The target is an ATP-dependent zinc protease from a Candidatus Saccharibacteria bacterium, possibly just one domain of it.

Target sequence: MTQYQIIIGRNEELEFVDVAKNIPAKIDTGAYRSSVHCQSIDVVKKNGKDVLVVTLFGHPCAPETQEVTFKKFERVSVTNSFGKKERRYAVMMRVKLGSKIFTTPFTLADRSNTLMPVLIGRTFLQGRFMVDVAKSHLGQKRLDLRTRFGNRLGVKEEDYEK

Starting nanobody, numbered sequentially along the chain: QVQLVESGGGLVQSGDSLRLSCTASGRGVSITNAGWYRQAPGKRRELVADISSDGSTNYADSVKGRFTISRDNTKDTVYLQMNSLKPEDTAVYYCNAGILGSPMSYWGKGTQVTVSS

Here is the predicted structure of the unmutated complex.
Amino acid sequence: MTQYQIIIGRNEELEFVDVAKNIPAKIDTGAYRSSVHCQSIDVVKKNGKDVLVVTLFGHPCAPETQEVTFKKFERVSVTNSFGKKERRYAVMMRVKLGSKIFTTPFTLADRSNTLMPVLIGRTFLQGRFMVDVAKSHLGQKRLDLRTRFGNRLGVKEEDYEK
Amino acid sequence: QVQLVESGGGLVQSGDSLRLSCTASGRGVSITNAGWYRQAPGKRRELVADISSDGSTNYADSVKGRFTISRDNTKDTVYLQMNSLKPEDTAVYYCNAGILGSPMSYWGKGTQVTVSS
């Protein structure tokens, strides 16, 4: 049985190993799976097998993109907050938070209408973290981006639409 | 973190040559397999040439004998020498490379090659 070792806030900055640093994430104990914003997902044949070509990020709060190919992926059903099921691709990604690196599944989603490009769910949190909802751990650059994006849309953290 | 940067594209005339370079940057990067792909407007991205970590190469039929892929592991760079260019070679050229220890392969932003008749 793994004991919790780290208390994290309701918002954190993550490193996606070899991909990007300081990516802001909403920590969401109400979500089962984690998700990451993608501008595009294409299924392409390579050597007779399907692979995903994915443009990661490109969200107002994480504007730099990274195009990558995943050889391994799955289709999963997720239920949104309105109870409607949808199909998403899910991939394994290596994520660093604090001093530790975790290999964990992420669904690939369009998060352009939400304040945060990454949502962290229970598949990441379970057995690893406790969440202090009074804390928010965004660096100034990401906080500035979120503030400007939120102001442009007329949306504040307390006004999150779900 | 890992970035692939293409260079060497441009506008040239039919029959000309170009040399594309793709350099991997990041701490301690080690390119495994790498390849050049191209995408013309309205078309799917297609393989042009690839080179394995052991040096084995593979070419699309449309470029055999005209294009040569090579690599310089000391500079983490992959090259595409393109000779006898034709208008149908016009495309954005993308580098794709795997990095040792990473489960993904990475794409560059692409470099435009335009061949006028």

All structures and binding effects described here come from computer prediction, not from laboratory measurement.

## Step 1: S105R

Q: Ser105, in the binder's CDR3 loop, makes a backbone-to-backbone hydrogen bond with target Thr69. Is the S105R variant predicted to bind more strongly than the reference, which for now is the starting design?

A: No, it is predicted to be far weaker, and it is dropped. The variant has no reliable binding pose. Arginine's long, positive side chain may be hard to accommodate near target Lys46 and Lys71.

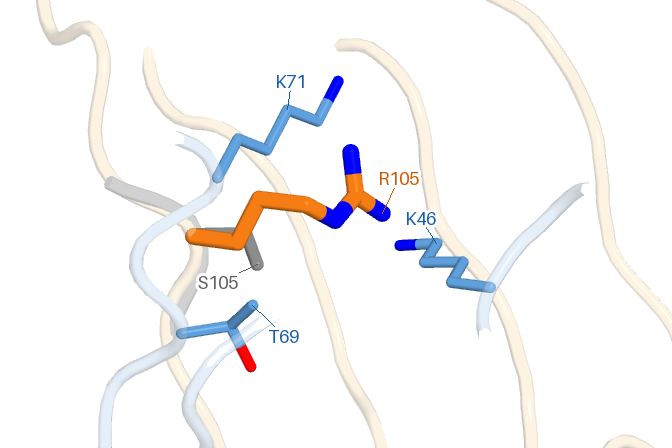
S105R laid onto the earlier design's pose near target Lys46, Thr69 and Lys71, with the old side chain gray, the new one orange and target residues blue. In every panel, a dashed line is a polar contact in that particular model; the text counts only contacts that most of the models share.

## Step 2: N96D

Q: Binder Asn96, at the base of CDR3, only grazes target Lys46 and Thr69. Does predicted binding get worse or better with N96D?

A: Much worse, most likely, so Asn96 stays. The complex can no longer be modelled with confidence. Such light contacts do not explain the loss, especially as a nearby lysine might be expected to welcome aspartate. Perhaps the asparagine helps to shape the loop.

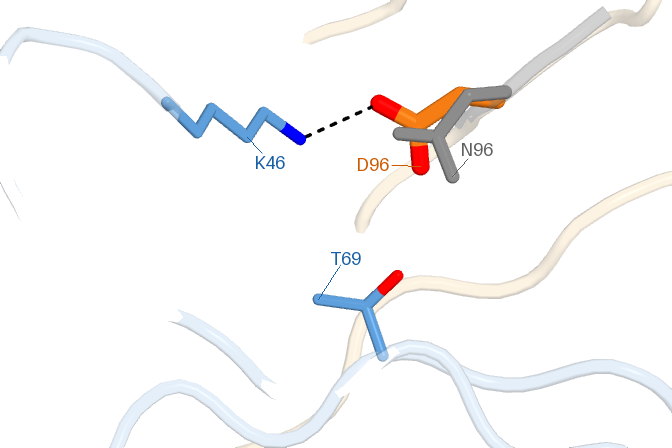
N96D beside target Lys46 and Thr69.

## Step 3: M104Q

Q: Binder Met104, in CDR3, rests against target Val19, Val68 and Phe70. Is M104Q a predicted improvement over the reference?

A: No, it is a large setback, with no dependable pose, and Met104 is kept. Glutamine has a similar length to methionine but ends in a polar amide. This hydrophobic patch probably offers nothing to replace the hydrogen bonds the amide makes with water.

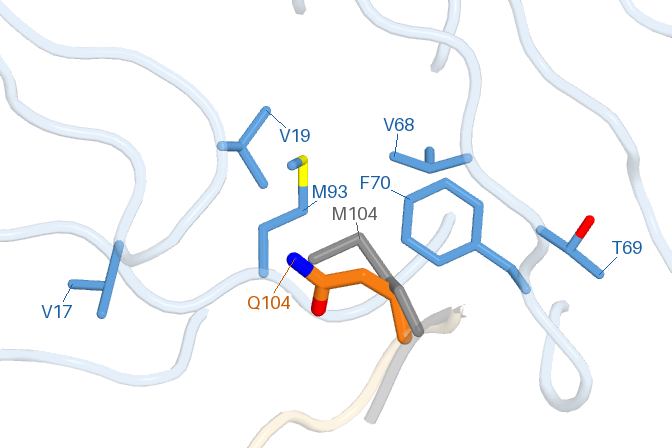
M104Q among target Val17, Val19, Val68, Thr69, Phe70 and Met93.

## Step 4: Y106A

Q: Binder Tyr106, in CDR3, lies against target Asp18, Gln66 and Val68. By prediction, is Y106A a better binder, a worse binder or equivalent?

A: A far worse binder in the model, and it is discarded. No clear binding arrangement emerges. Cutting the ring back to a methyl group presumably leaves a gap where the tyrosine covered the target.

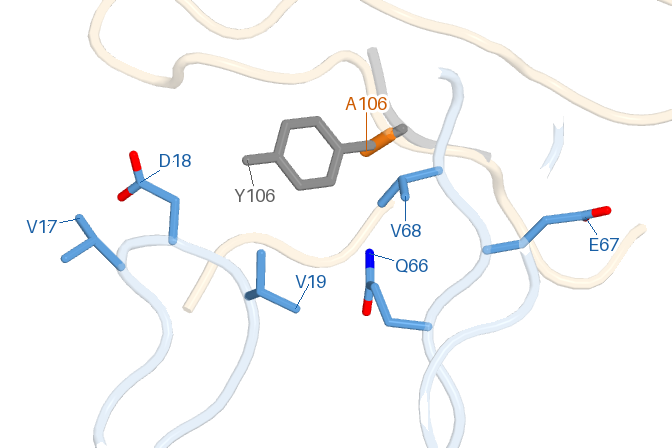
Y106A laid onto the earlier design's pose, with target Val17, Asp18, Val19, Gln66, Glu67 and Val68.

## Step 5: S105P

Q: Binder Ser105 pairs its backbone with that of target Thr69. If we swap in S105P, is the binder expected to hold on any differently?

A: Yes, it is predicted to lose much of its hold, so serine remains. The variant cannot be placed reliably on the target. Proline has no backbone NH to donate and restricts the chain's shape, either of which could spoil pairing with a target strand.

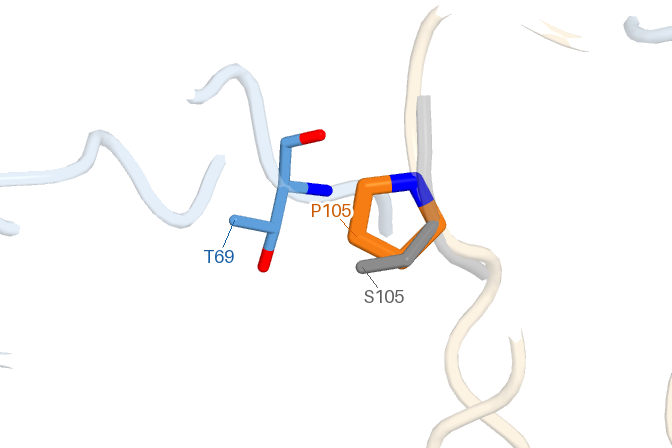
S105P laid onto the earlier design's pose, next to target Thr69.

## Step 6: P103E

Q: Binder Pro103, in CDR3, makes only faint contact with target Arg94. What does P103E do to predicted affinity?

A: It raises it, and this variant becomes the reference. Glu103 brushes target Thr69, Lys71 and Lys72 without forming a salt bridge. These contacts are too light to settle the cause. The lysines may attract the negative charge from a distance, or removing proline may let the loop sit more comfortably.

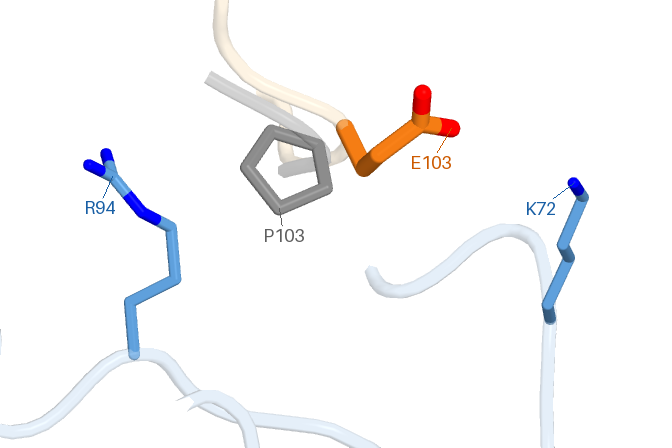
P103E with target Lys72 and Arg94.

## Step 7: S105Q

Q: In the new reference, binder Ser105 keeps its backbone hydrogen bond to target Thr69. Is the S105Q variant a stronger binder in the prediction?

A: No, it is predicted to be far weaker and is set aside. The model finds no convincing pose. Glutamine is neutral, so positive charge cannot be the whole explanation for arginine's result. A long side chain seems to be a problem in itself.

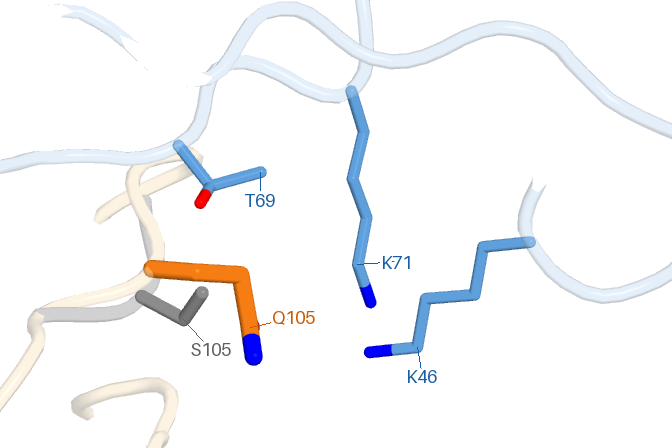
S105Q near target Lys46, Thr69 and Lys71.

## Step 8: S105T

Q: Binder Ser105 meets target Thr69 through its main chain. Does modelled binding get worse or better with S105T?

A: Most likely neither, so the reference keeps serine. Thr105 preserves the backbone bond to Thr69, while binder Gln1 loses contact with target Ala20. Threonine is short, retains a hydroxyl and suits an extended backbone, which may be why it is tolerated.

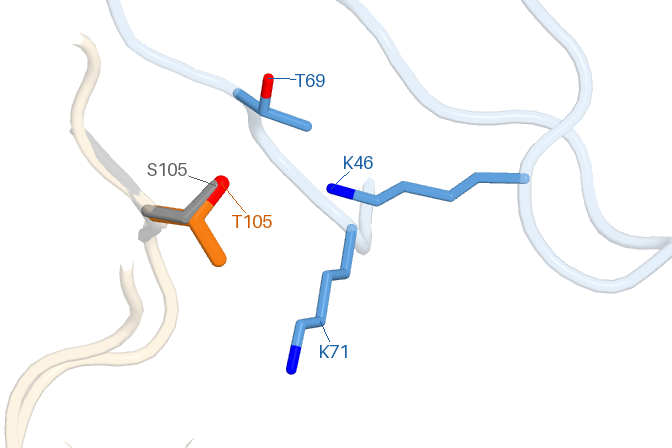
S105T near target Lys46, Thr69 and Lys71.

## Step 9: M104V

Q: Binder Met104 covers the patch formed by target Val19, Val68 and Phe70. Is M104V expected to improve on the reference?

A: No, predicted binding falls sharply, and the mutation is not kept. No trustworthy pose remains. Valine is hydrophobic but short and branched, so it probably cannot reach as far as methionine. Together with the glutamine result, this suggests that the site needs both length and nonpolar character.

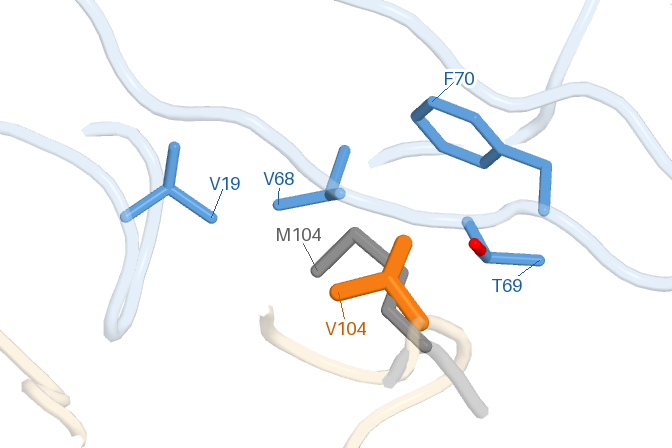
M104V with target Val19, Val68, Thr69 and Phe70.

## Step 10: S105W

Q: Binder Ser105 sits backbone to backbone with target Thr69. How does the model rate S105W: better binder, worse binder or equivalent?

A: A much worse binder by prediction, so serine stays. The variant's position on the target is left uncertain. Tryptophan's bulky indole may keep the two backbones from coming close enough to pair.

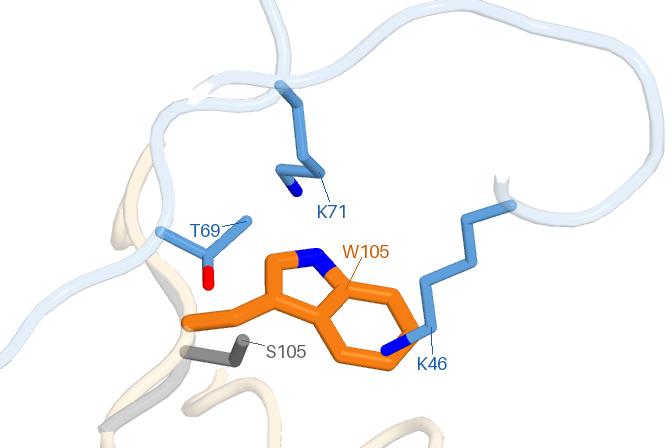
S105W near target Lys46, Thr69 and Lys71.

## Step 11: E103L

Q: Binder Glu103 lightly touches target Thr69, Lys71 and Lys72. With E103L swapped in, does the binder's predicted hold change?

A: Yes, it is predicted to hold on better, and this variant is the new reference. Leu103 settles against target Met92 and Met93, a different set of neighbors. Burying nonpolar surface there plausibly gains more than glutamate's loose contacts did. A negative charge is evidently not required at this position.

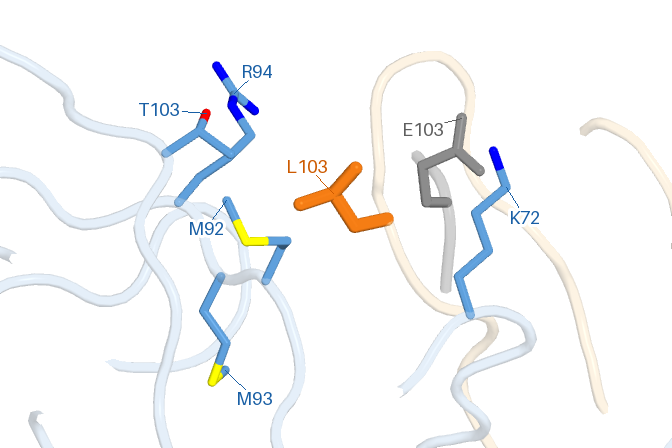
E103L with target Lys72, Met92, Met93, Arg94 and Thr103.

## Step 12: Y106I

Q: In the current reference, binder Tyr106 presses closely only on target Val68. What does Y106I do to computed affinity?

A: It greatly reduces it, and tyrosine is retained. Ile106 merely skims target Asp18, Gln66, Glu67 and Val68. Hydrophobicity alone seems insufficient, since a branched aliphatic side chain does not reproduce the reach and flat face of a ring.

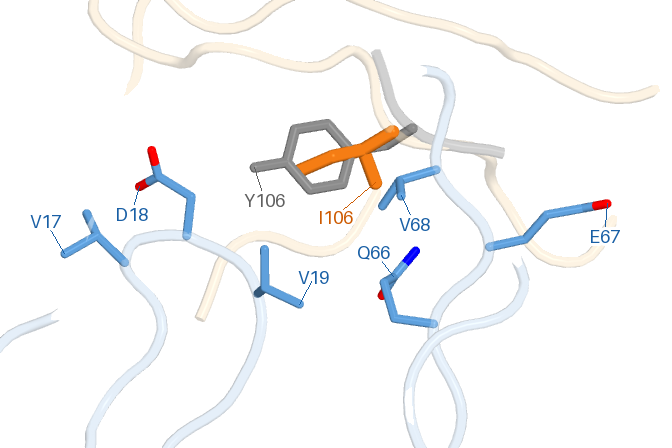
Y106I among target Val17, Asp18, Val19, Gln66, Glu67 and Val68.

## Step 13: Y106F

Q: Binder Tyr106 still has target Val68 as its close partner. Is the Y106F variant predicted to be a stronger binder than the reference?

A: Yes, stronger in the model, and it takes over as the reference. Phe106 nestles against target Asp18, Val19, Gln66 and Val68. Binder Gly101 also regains a backbone hydrogen bond to target Arg94 that the starting design had. Removing the hydroxyl probably lets the ring fit more snugly without burying a polar group.

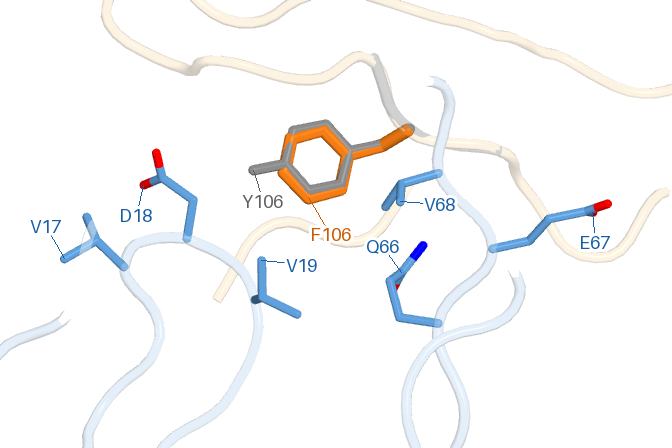
Y106F among target Val17, Asp18, Val19, Gln66, Glu67 and Val68.

## Step 14: L103Y

Q: Binder Leu103 now lies against target Met92, Met93 and Arg94. Is binding expected to get worse or better with L103Y?

A: Worse, most likely, so leucine stays. Tyr103 keeps Met92 and Arg94 and reaches the target's Thr103, but leaves Met93. Binder Trp107 also loses a backbone hydrogen bond to target Gln66. The larger ring may fit the methionines less well and nudge the neighboring stretch of the binder out of place.

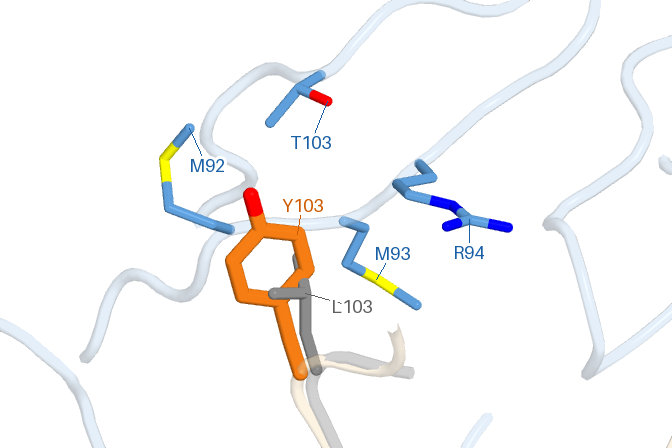
L103Y with target Met92, Met93, Arg94 and Thr103.

## Step 15: S105N

Q: Binder Ser105 continues to share a backbone hydrogen bond with target Thr69. Is S105N an improvement in predicted binding?

A: No, it is a move backward, and serine is kept. Asn105 maintains the bond to Thr69. At target Gln66, binder Val2 gains a backbone hydrogen bond while binder Trp107 loses one. This exchange does not clearly explain the decline, but asparagine's intermediate size fits an outcome between threonine's and glutamine's.

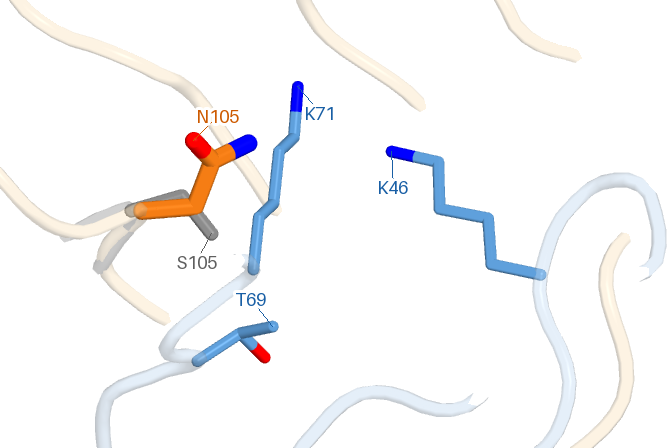
S105N near target Lys46, Thr69 and Lys71.

## Step 16: F106N

Q: Binder Phe106 contacts target Asp18, Val19, Gln66 and Val68. Is F106N modelled as a better binder, a worse binder or equivalent?

A: A far worse binder, according to the prediction, and it is dropped. The model cannot settle on a pose. A small polar amide is probably a poor substitute for a ring that covers the target's valines.

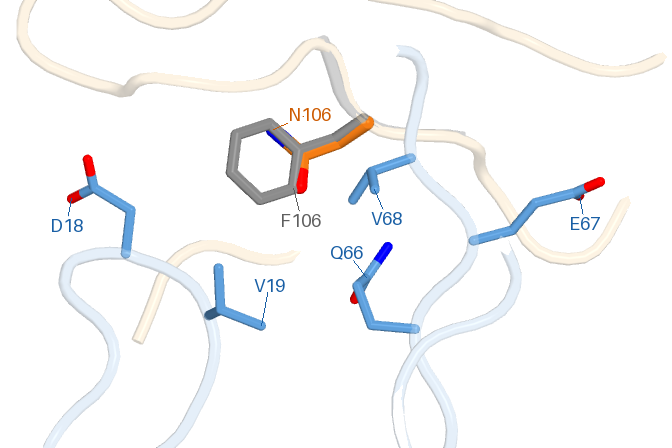
F106N laid onto the earlier design's pose, with target Asp18, Val19, Gln66, Glu67 and Val68.

## Step 17: F106W

Q: Binder Phe106 sits between target Asp18 and Val19 on one hand and Gln66 and Val68 on the other. If we swap in F106W, is the binder predicted to hold on differently?

A: Yes, its predicted hold is much weaker, so phenylalanine remains. Trp106 keeps Asp18 and Val68 but gives up Val19 and Gln66. Binder Gly101 and Leu103 lose their contacts with target Arg94, and binder Trp107 loses its backbone hydrogen bond to Gln66. The indole seems too large for the site and may lever the loop away.

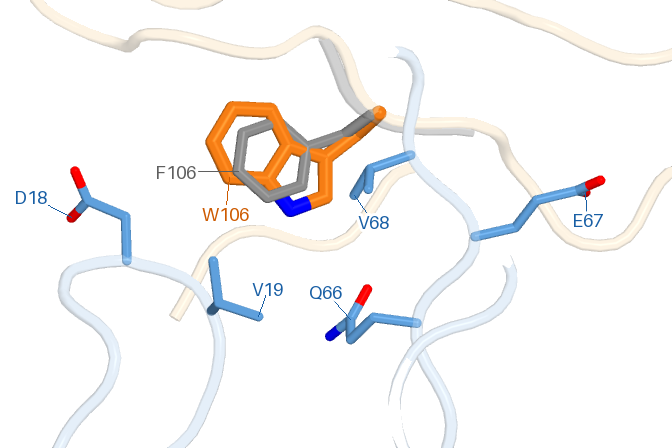
F106W with target Asp18, Val19, Gln66, Glu67 and Val68.

## The resulting design

The best design overall comes from step 13 and differs from the start by P103L, reached by way of glutamate, and Y106F. It is predicted to bind far better than the starting nanobody, with a confidently modelled interface.

Final sequence: QVQLVESGGGLVQSGDSLRLSCTASGRGVSITNAGWYRQAPGKRRELVADISSDGSTNYADSVKGRFTISRDNTKDTVYLQMNSLKPEDTAVYYCNAGILGSLMSFWGKGTQVTVSS

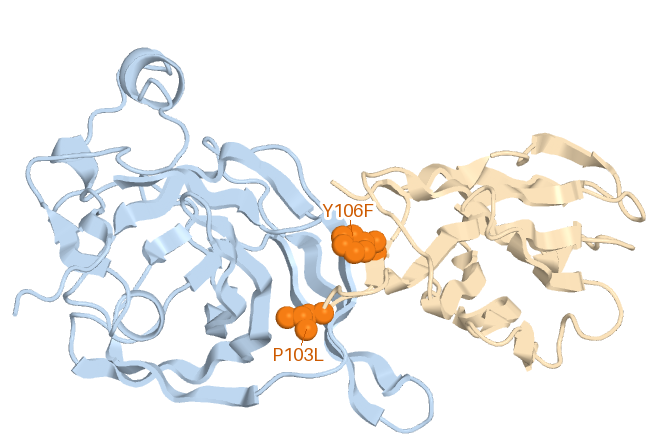
The whole final complex, with the target pale blue, the binder pale orange and the side chains that differ from the start as orange spheres.

## What this target wants

The predictions favor a binder whose residues 103 to 107 run alongside the target strand containing Glu67 to Thr69. Binder Ser105 and framework Trp107 pair with that strand's backbone. Further support comes from binder Val2 bonding to target Asp18, binder Arg45 forming a salt bridge with target Glu67, and binder Gly101 bonding to target Arg94. Of these binder residues, only Ser105 was varied.

Among the side chains tried, binder position 103 does best with medium-sized, nonpolar leucine against target Met92, Met93 and Arg94. Position 104 favors long, nonpolar methionine over target Val19, Val68 and Phe70. Position 105 suits a small serine or threonine. Position 106 favors a single aromatic ring against target Asp18, Val19, Gln66 and Val68, with phenylalanine ahead of tyrosine.

The predictions argue against tyrosine at 103, a polar or short side chain at 104, proline or anything larger than threonine at 105, and a nonaromatic residue or tryptophan at 106. They also favor keeping Asn96 over aspartate, even though it hardly contacts the target.